# Side-chain preferences of a nanobody designed against an ArsR family regulator

The starting design is a 117-residue nanobody modelled against an ArsR family transcriptional regulator from Halobacteria.

Target sequence: MRFKLLPEPPESLDVVADARRAVPLVPASEDDCTARLLRRLDFPSRDVARTWLTFLRALELVSETPSGFVREPTEPTPEHLRSAFERRIYGAREVLDSLETDESRTVDDVFAEFEDRVPVWETHRAAGDWRDVWRERVERIVEWAVLLDLAAERDEGYVRVERSGSPRRRA

Starting nanobody: QWQLVESGGGLVQAGGSLRLSCTASGFSISFDNMGWYRQTAGNEREWVAFIDTDGDANYADSVKGRFTISRDNAKNTVYLQMNSLKPEDTAVYYCAAIDSITGEPSWGQGTPVTVSS

A model of the two together, with the target as the first chain:
Amino acid sequence: MRFKLLPEPPESLDVVADARRAVPLVPASEDDCTARLLRRLDFPSRDVARTWLTFLRALELVSETPSGFVREPTEPTPEHLRSAFERRIYGAREVLDSLETDESRTVDDVFAEFEDRVPVWETHRAAGDWRDVWRERVERIVEWAVLLDLAAERDEGYVRVERSGSPRRRA
Amino acid sequence: QWQLVESGGGLVQAGGSLRLSCTASGFSISFDNMGWYRQTAGNEREWVAFIDTDGDANYADSVKGRFTISRDNAKNTVYLQMNSLKPEDTAVYYCAAIDSITGEPSWGQGTPVTVSS
Repeated sequence: MRFKLLPEPPESLDVVADARRAVPLVPASEDDCTARLLRRLDFPSRDVARTWLTFLRALELVSETPSGFVREPTEPTPEHLRSAFERRIYGAREVLDSLETDESRTVDDVFAEFEDRVPVWETHRAAGDWRDVWRERVERIVEWAVLLDLAAERDEGYVRVERSGSPRRRA
Repeated sequence: QWQLVESGGGLVQAGGSLRLSCTASGFSISFDNMGWYRQTAGNEREWVAFIDTDGDANYADSVKGRFTISRDNAKNTVYLQMNSLKPEDTAVYYCAAIDSITGEPSWGQGTPVTVSS
């Protein structure tokens, strides 16, 4: 497995806050943090818990030190999560930029525009299945964007949602 | 802070072998995909080999069968075993740690490899 598929979006952002709280305030080992996530969030496997730990780090809610992983003081507000998602998740900004506010786009439409941004080492899978894997990753990005109120479902596709006070989109 | 340090480069005769090492400090490579890249003057960095967090490896066509990437997470180190070297393998070789979610690379300083005929 090369890029990790993002976690399945939970029913609410409260799960992100709960996952963050499973990581201690003093540095703890990867194994300890994974076990805490697995136990506290009732994740189905250690692999899912490890993916969540990596995802929390990407969202700037957890950091890695030489002594282990530690919870960041940053509160996981919806505004923080939206900002971190757009800045840190590979492909998130490009996927969001391909969505329109007044015309829906399917995942297939978004992936077609995204395809040339897949890193070359990802395209060298032995089975030649990288397009299916990356279409699924793009779909997962869109699903997270919906949970974060950056996108919305409309007419068998998705539209971009603009937050108030976003002058770059108005210019 | 955190860094990647490559070693093991040098001058070798065609048909020879080299083993490159890349050791991380300040972070654990356990969460990162690791890669080797190379660059010749006037050209962009070219991907050579990639190994994911599970140890699954991929190679560029030009090196497949001759190069082997491996990782030792306990030593925080990645290796590139280069066999049957050819003059076209001459380049500066770079190690990279690539975050599996963000895709953000952390690059090493590079180690030069020269393959003479």

Residues are numbered sequentially along each chain, not by an antibody scheme. All structures and binding outcomes here are computed predictions, not assay results.

The binder's CDR1 loop rests F31 against target E30, L53 and F69. CDR2 meets the target's N terminus and joins framework residues Y37 and W47 around target W121. CDR3 sets I101 among target K4, L6, T54 and A58, flanked by salt bridges from D99 to target R57 and from E104 to target R88.

## The CDR2 edge and the CDR1 face

N58H replaces a CDR2 asparagine that hydrogen-bonds to the backbone of target W121. If it is introduced, binding is predicted to weaken. The histidine only grazes target H124, so the lost hydrogen bond is the likely cost. The starting design is retained.

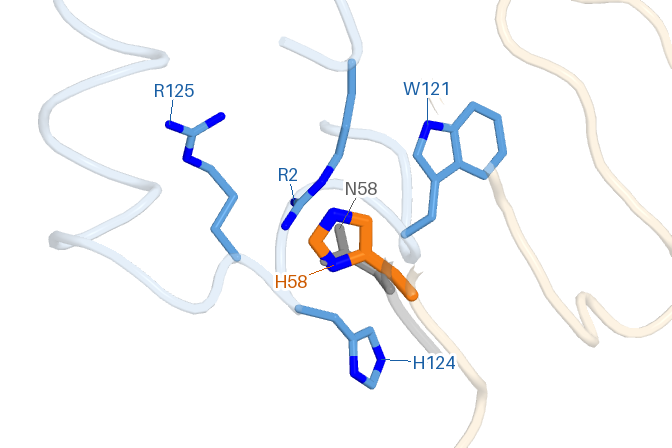
N58H near target R2, W121, H124 and R125, with the old side chain gray, the new one orange and target residues blue. Only one of the repeated predictions is pictured each time, with dashes for its possible hydrogen bonds; some don't hold up in repeat predictions, and the text doesn't count them.

F31L and S100P are made together. F31 lies against target E30, L53 and F69, while S100 in CDR3 touches target K4 and shares a backbone hydrogen bond with it. The variant behaves as an improved binder in the prediction, and both mutations are carried forward. The earlier contacts at both positions persist, with L31 adding target R50 and P100 adding target T54, although some packing around target V120 and W121 is lost. Leucine may fit its patch better and proline may stiffen the loop, but their contributions are not separated.

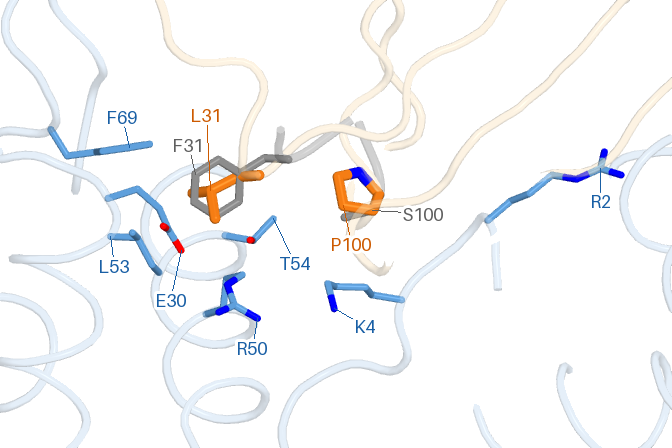
F31L and S100P with target K4, E30, R50, L53, T54 and F69.

D32Y removes a CDR1 aspartate that forms a salt bridge with target R57 but lies near the like charge of target E64. The mutation leaves predicted affinity about as it is and is not kept. Tyrosine lies against target R57 and hydrogen-bonds to it, which, with relief of the repulsion, may offset the lost bridge.

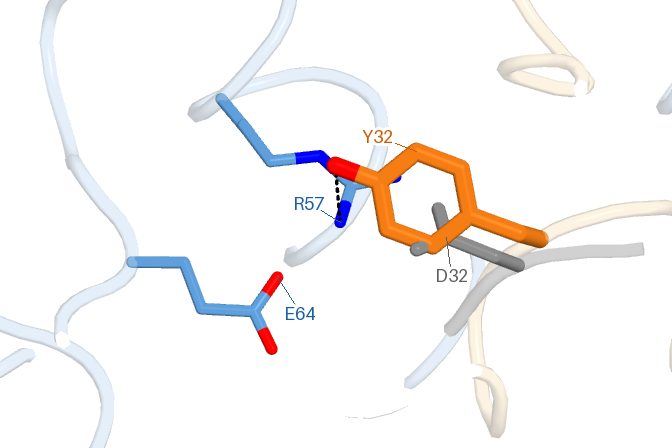
D32Y with target R57 and E64.

N33P is paired with the reversion P100S. N33 in CDR1 contacts target R2 and hydrogen-bonds to its backbone, and P100 touches target K4 and T54. Together the mutations hurt modelled binding, and neither is kept. P33 scarcely reaches target R2, S100 gives up target T54, and L31 leaves target L53. Proline's inability to donate a hydrogen bond may matter, but either mutation could be responsible.

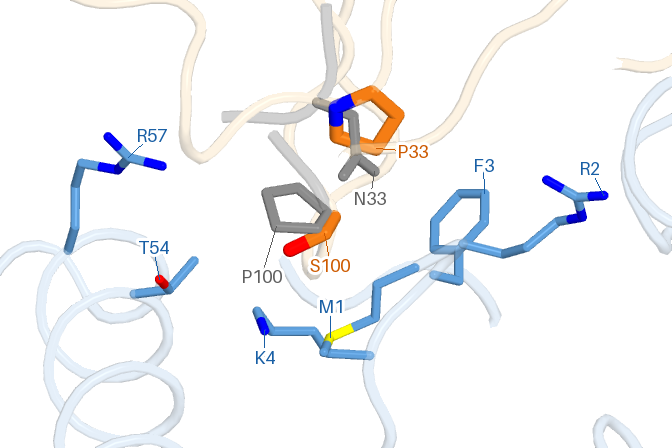
N33P and P100S with target M1, R2, F3, K4, T54 and R57.

L31E puts an acid where leucine contacts target E30, R50, L53 and F69. This binder is a weaker predicted hit than the best design so far, so leucine stays. Of those partners, glutamate retains only target E30, suggesting that like-charge repulsion compounds the loss of nonpolar packing.

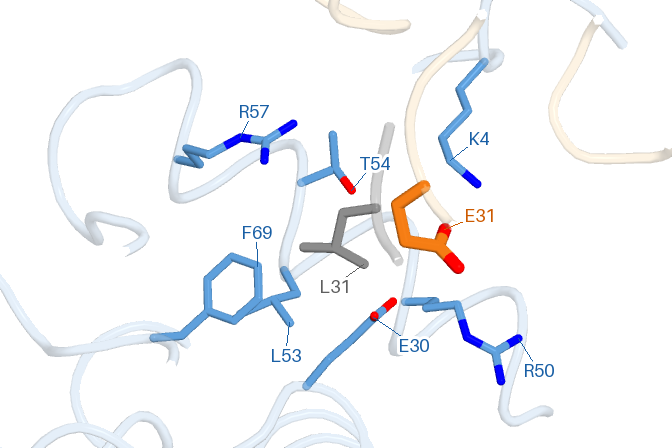
L31E with target E30, R50, L53 and F69.

D32R reverses the charge of the aspartate that pairs with target R57 and neighbors target E64. Predicted engagement of the target intensifies, and the mutation is carried forward. R32 forms a salt bridge with target E64, while S30 and L31 gain backbone-mediated hydrogen bonds to target R50 and R57, respectively. These gains apparently outweigh placing a positive charge beside target R57.

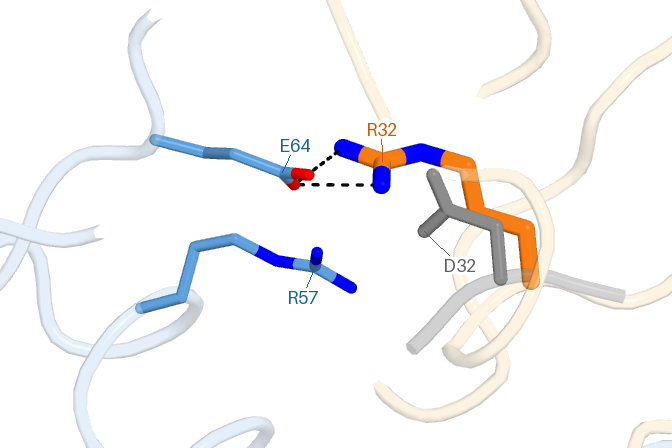
D32R with target R57 and E64.

A57T enlarges a CDR2 alanine that only brushes target R2. With threonine introduced, binding is expected to stay about the same. T57 makes no consistent target contact, probably because the position is peripheral, and alanine is retained.

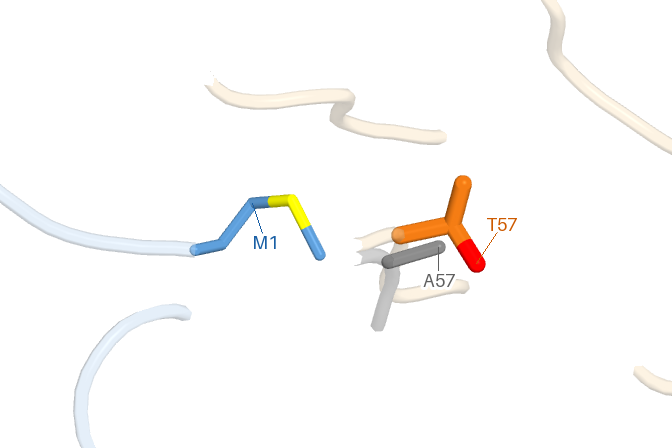
A57T with target M1.

L31I and R32K exchange neighboring residues for chemically similar ones. L31 sits against target E30, R50, L53 and F69, and R32 pairs with target E64. The variant is modelled as a severely compromised binder and is set aside. I31 loses target L53 and the backbone hydrogen bond to target R57. K32 stays near that arginine without bridging to target E64, and S30 loses its hydrogen bonds to target E30 and R50. Precise shape seems to matter in this loop, though neither mutation can be singled out.

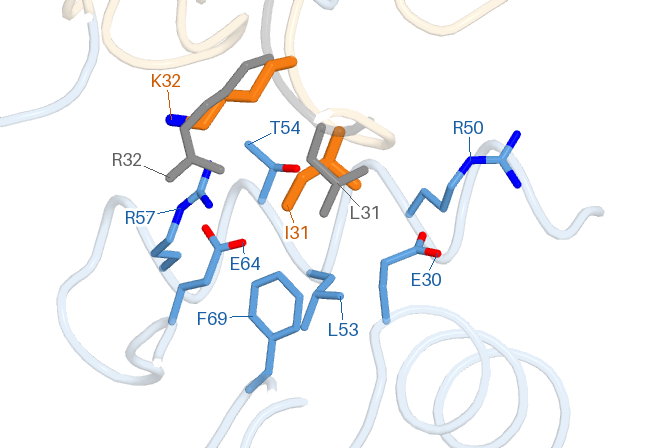
L31I and R32K with target E30, R50, L53, R57, E64 and F69.

## CDR3 and its neighbors

L31E is next combined with E104Q, altering both the leucine beside target L53 and F69 and the CDR3 glutamate that pairs with target R88. The combination greatly weakens predicted affinity and is dropped. No reliable binding orientation emerges, so new contacts cannot be assigned. L31E is unfavorable alone in an earlier design, and neutralizing E104 may add to that penalty.

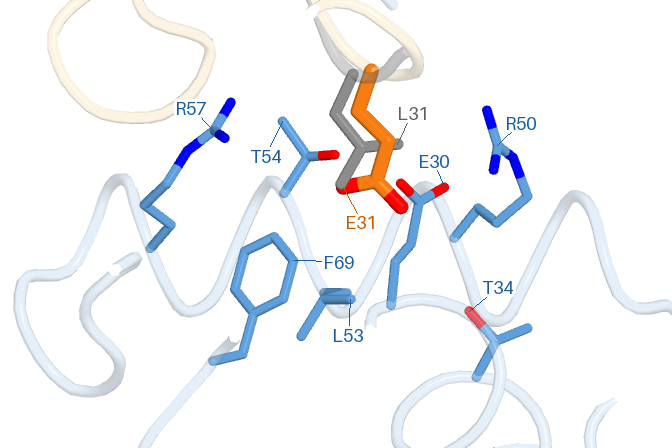
L31E, with the variant laid onto the earlier design's pose, near target E30, R50, L53 and F69.

T102W places a bulky ring where threonine lies against target A58 and R88. It hurts computed binding severely and is not kept. The binder shifts, leaving W102 in marginal contact with target R2. L31 loses target L53 and R57, and N33 loses its hydrogen bond to target R2. Tryptophan is probably too large for the original site.

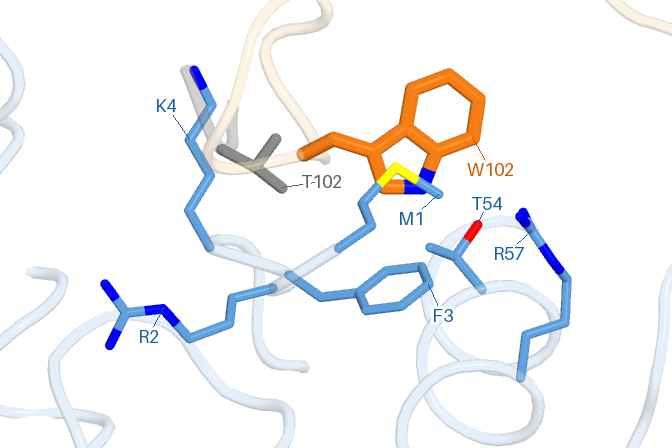
T102W, with the old binder laid onto the new pose, near target M1, R2, F3, K4, T54 and R57.

G103F adds a side chain where glycine only skims target F3 and Y90. This binder is a stronger predicted hit than the best design so far, and the mutation is carried forward. The phenyl ring settles against target Y90, P119 and W134, likely covering nonpolar surface that glycine leaves open. Elsewhere, L31 and T53 gain target F3 and W47 regains target V120, while N33, F50 and D52 lose contacts with target R2.

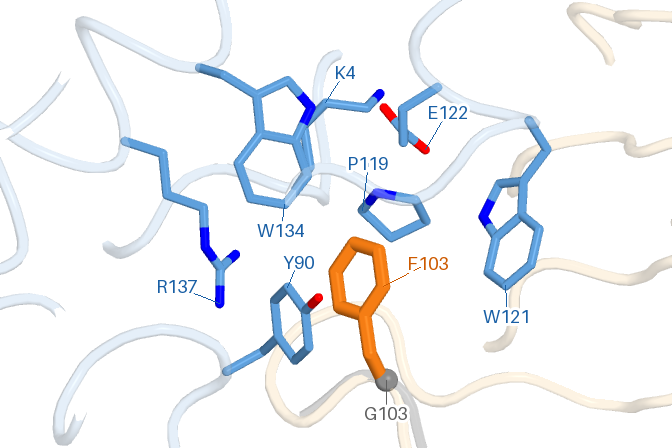
G103F with target Y90, P119, W121, W134 and R137.

D99T removes the CDR3 carboxylate that pairs with target R57. Modelled engagement wanes sharply, so aspartate stays. T99 makes a backbone-mediated hydrogen bond to target K4, but the salt bridge is gone, and L31 loses target L53 and R57. D54 also loses its hydrogen bond to target M1. D99 may hold target R57 in place for CDR1 and temper its repulsion of the binder's R32.

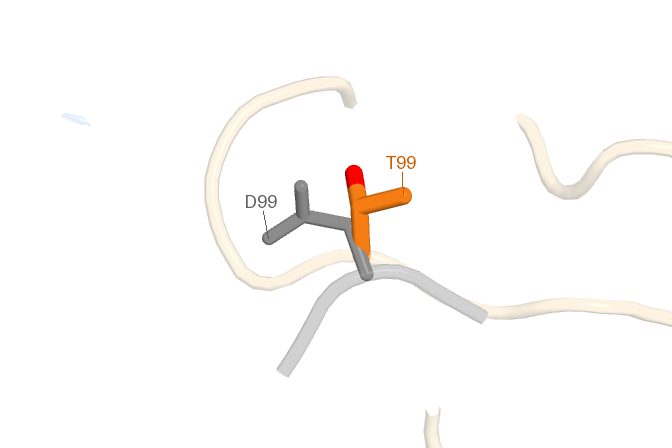
D99T, with the old binder laid onto the new pose and no target residue close enough to be drawn.

## The rim and the patch around target W121

D54G strips the side chain from a CDR2 residue that touches target M1 and hydrogen-bonds to its backbone. If it is introduced, predicted binding stays about the same. Glycine has no lasting target contact, suggesting that this interaction with the chain terminus contributes little. The mutation is not kept.

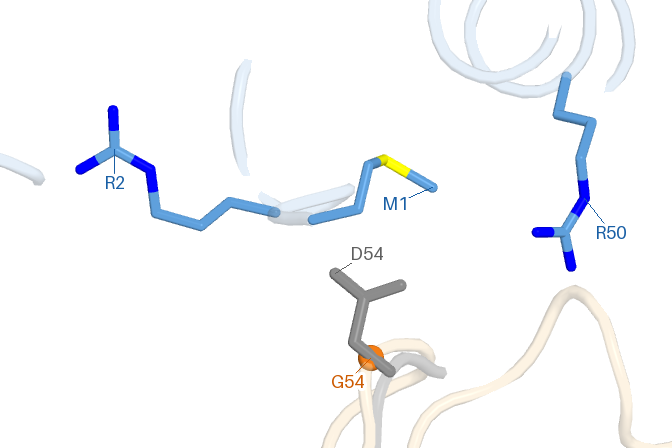
D54G with target M1, R2 and R50.

F27Y adds a hydroxyl to a CDR1 ring that is hardly in contact with target E64. The variant is computed to be roughly equivalent to the best design so far and is not adopted. Tyrosine rests against target E64 and T65 while L31 loses target F3, changes that may cancel.

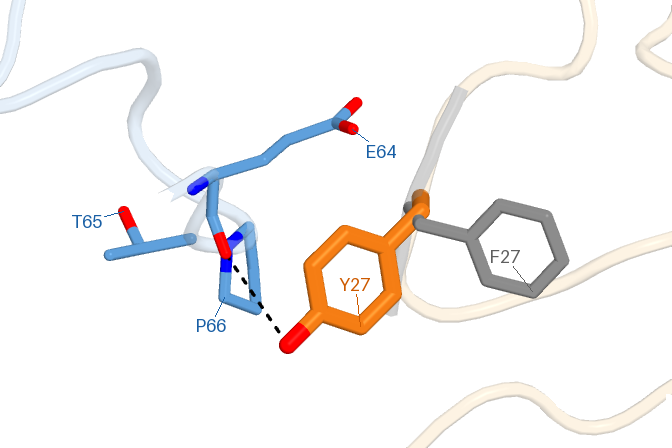
F27Y with target E64, T65 and P66.

F50Q and T102I alter the CDR2 ring lying on target W121 and the CDR3 threonine beside target A58 and R88. The pair greatly weakens predicted affinity and is discarded. I102 keeps the threonine's partners, whereas Q50 leaves target W121 and only brushes target K4, E122 and R125. W47 loses target V120, and N58 loses target H124 and its hydrogen bond to target W121. This points to disruption of the aromatic patch, although a cost from T102I cannot be excluded.

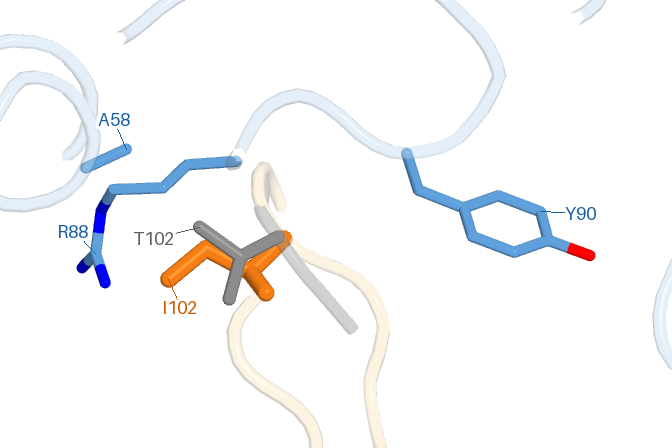
T102I with target A58, R88 and Y90.

## The interface as a whole

The best design overall carries F31L, D32R, S100P and G103F, and is predicted to bind far better than the start, with a confidently modelled interface.

Final nanobody: QWQLVESGGGLVQAGGSLRLSCTASGFSISLRNMGWYRQTAGNEREWVAFIDTDGDANYADSVKGRFTISRDNAKNTVYLQMNSLKPEDTAVYYCAAIDPITFEPSWGQGTPVTVSS

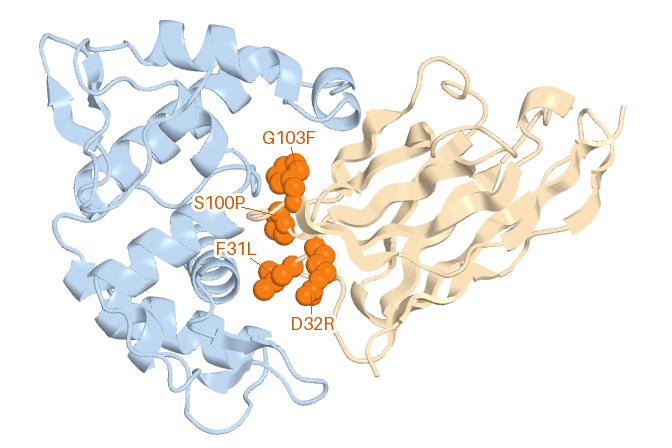
The final complex, with the target pale blue, the binder pale orange and side chains that differ from the start as orange spheres.

In CDR1, the predictions favor leucine at position 31, against target L53 and F69, and an arginine at 32 that reaches target E64. In CDR3, they favor an acid at 99 facing target R57, a compact residue at 102, and an aromatic ring at 103 against target Y90, P119 and W134. Proline at 100 belongs to the favored combination but is never varied alone. I101 supplies nonpolar packing and backbone hydrogen bonds, though no substitute is tested, and E104 pairs with target R88. Around target W121, the models favor keeping the aromatic Y37, W47 and F50 and the hydrogen-bonding N58.

The mutations tried at binder positions 27, 54 and 57 make little predicted difference. The predictions disfavor an acid at 31, histidine at 58, loss of charge at 99 and tryptophan at 102, as well as the pairs N33P with P100S, F50Q with T102I, and even the conservative L31I with R32K.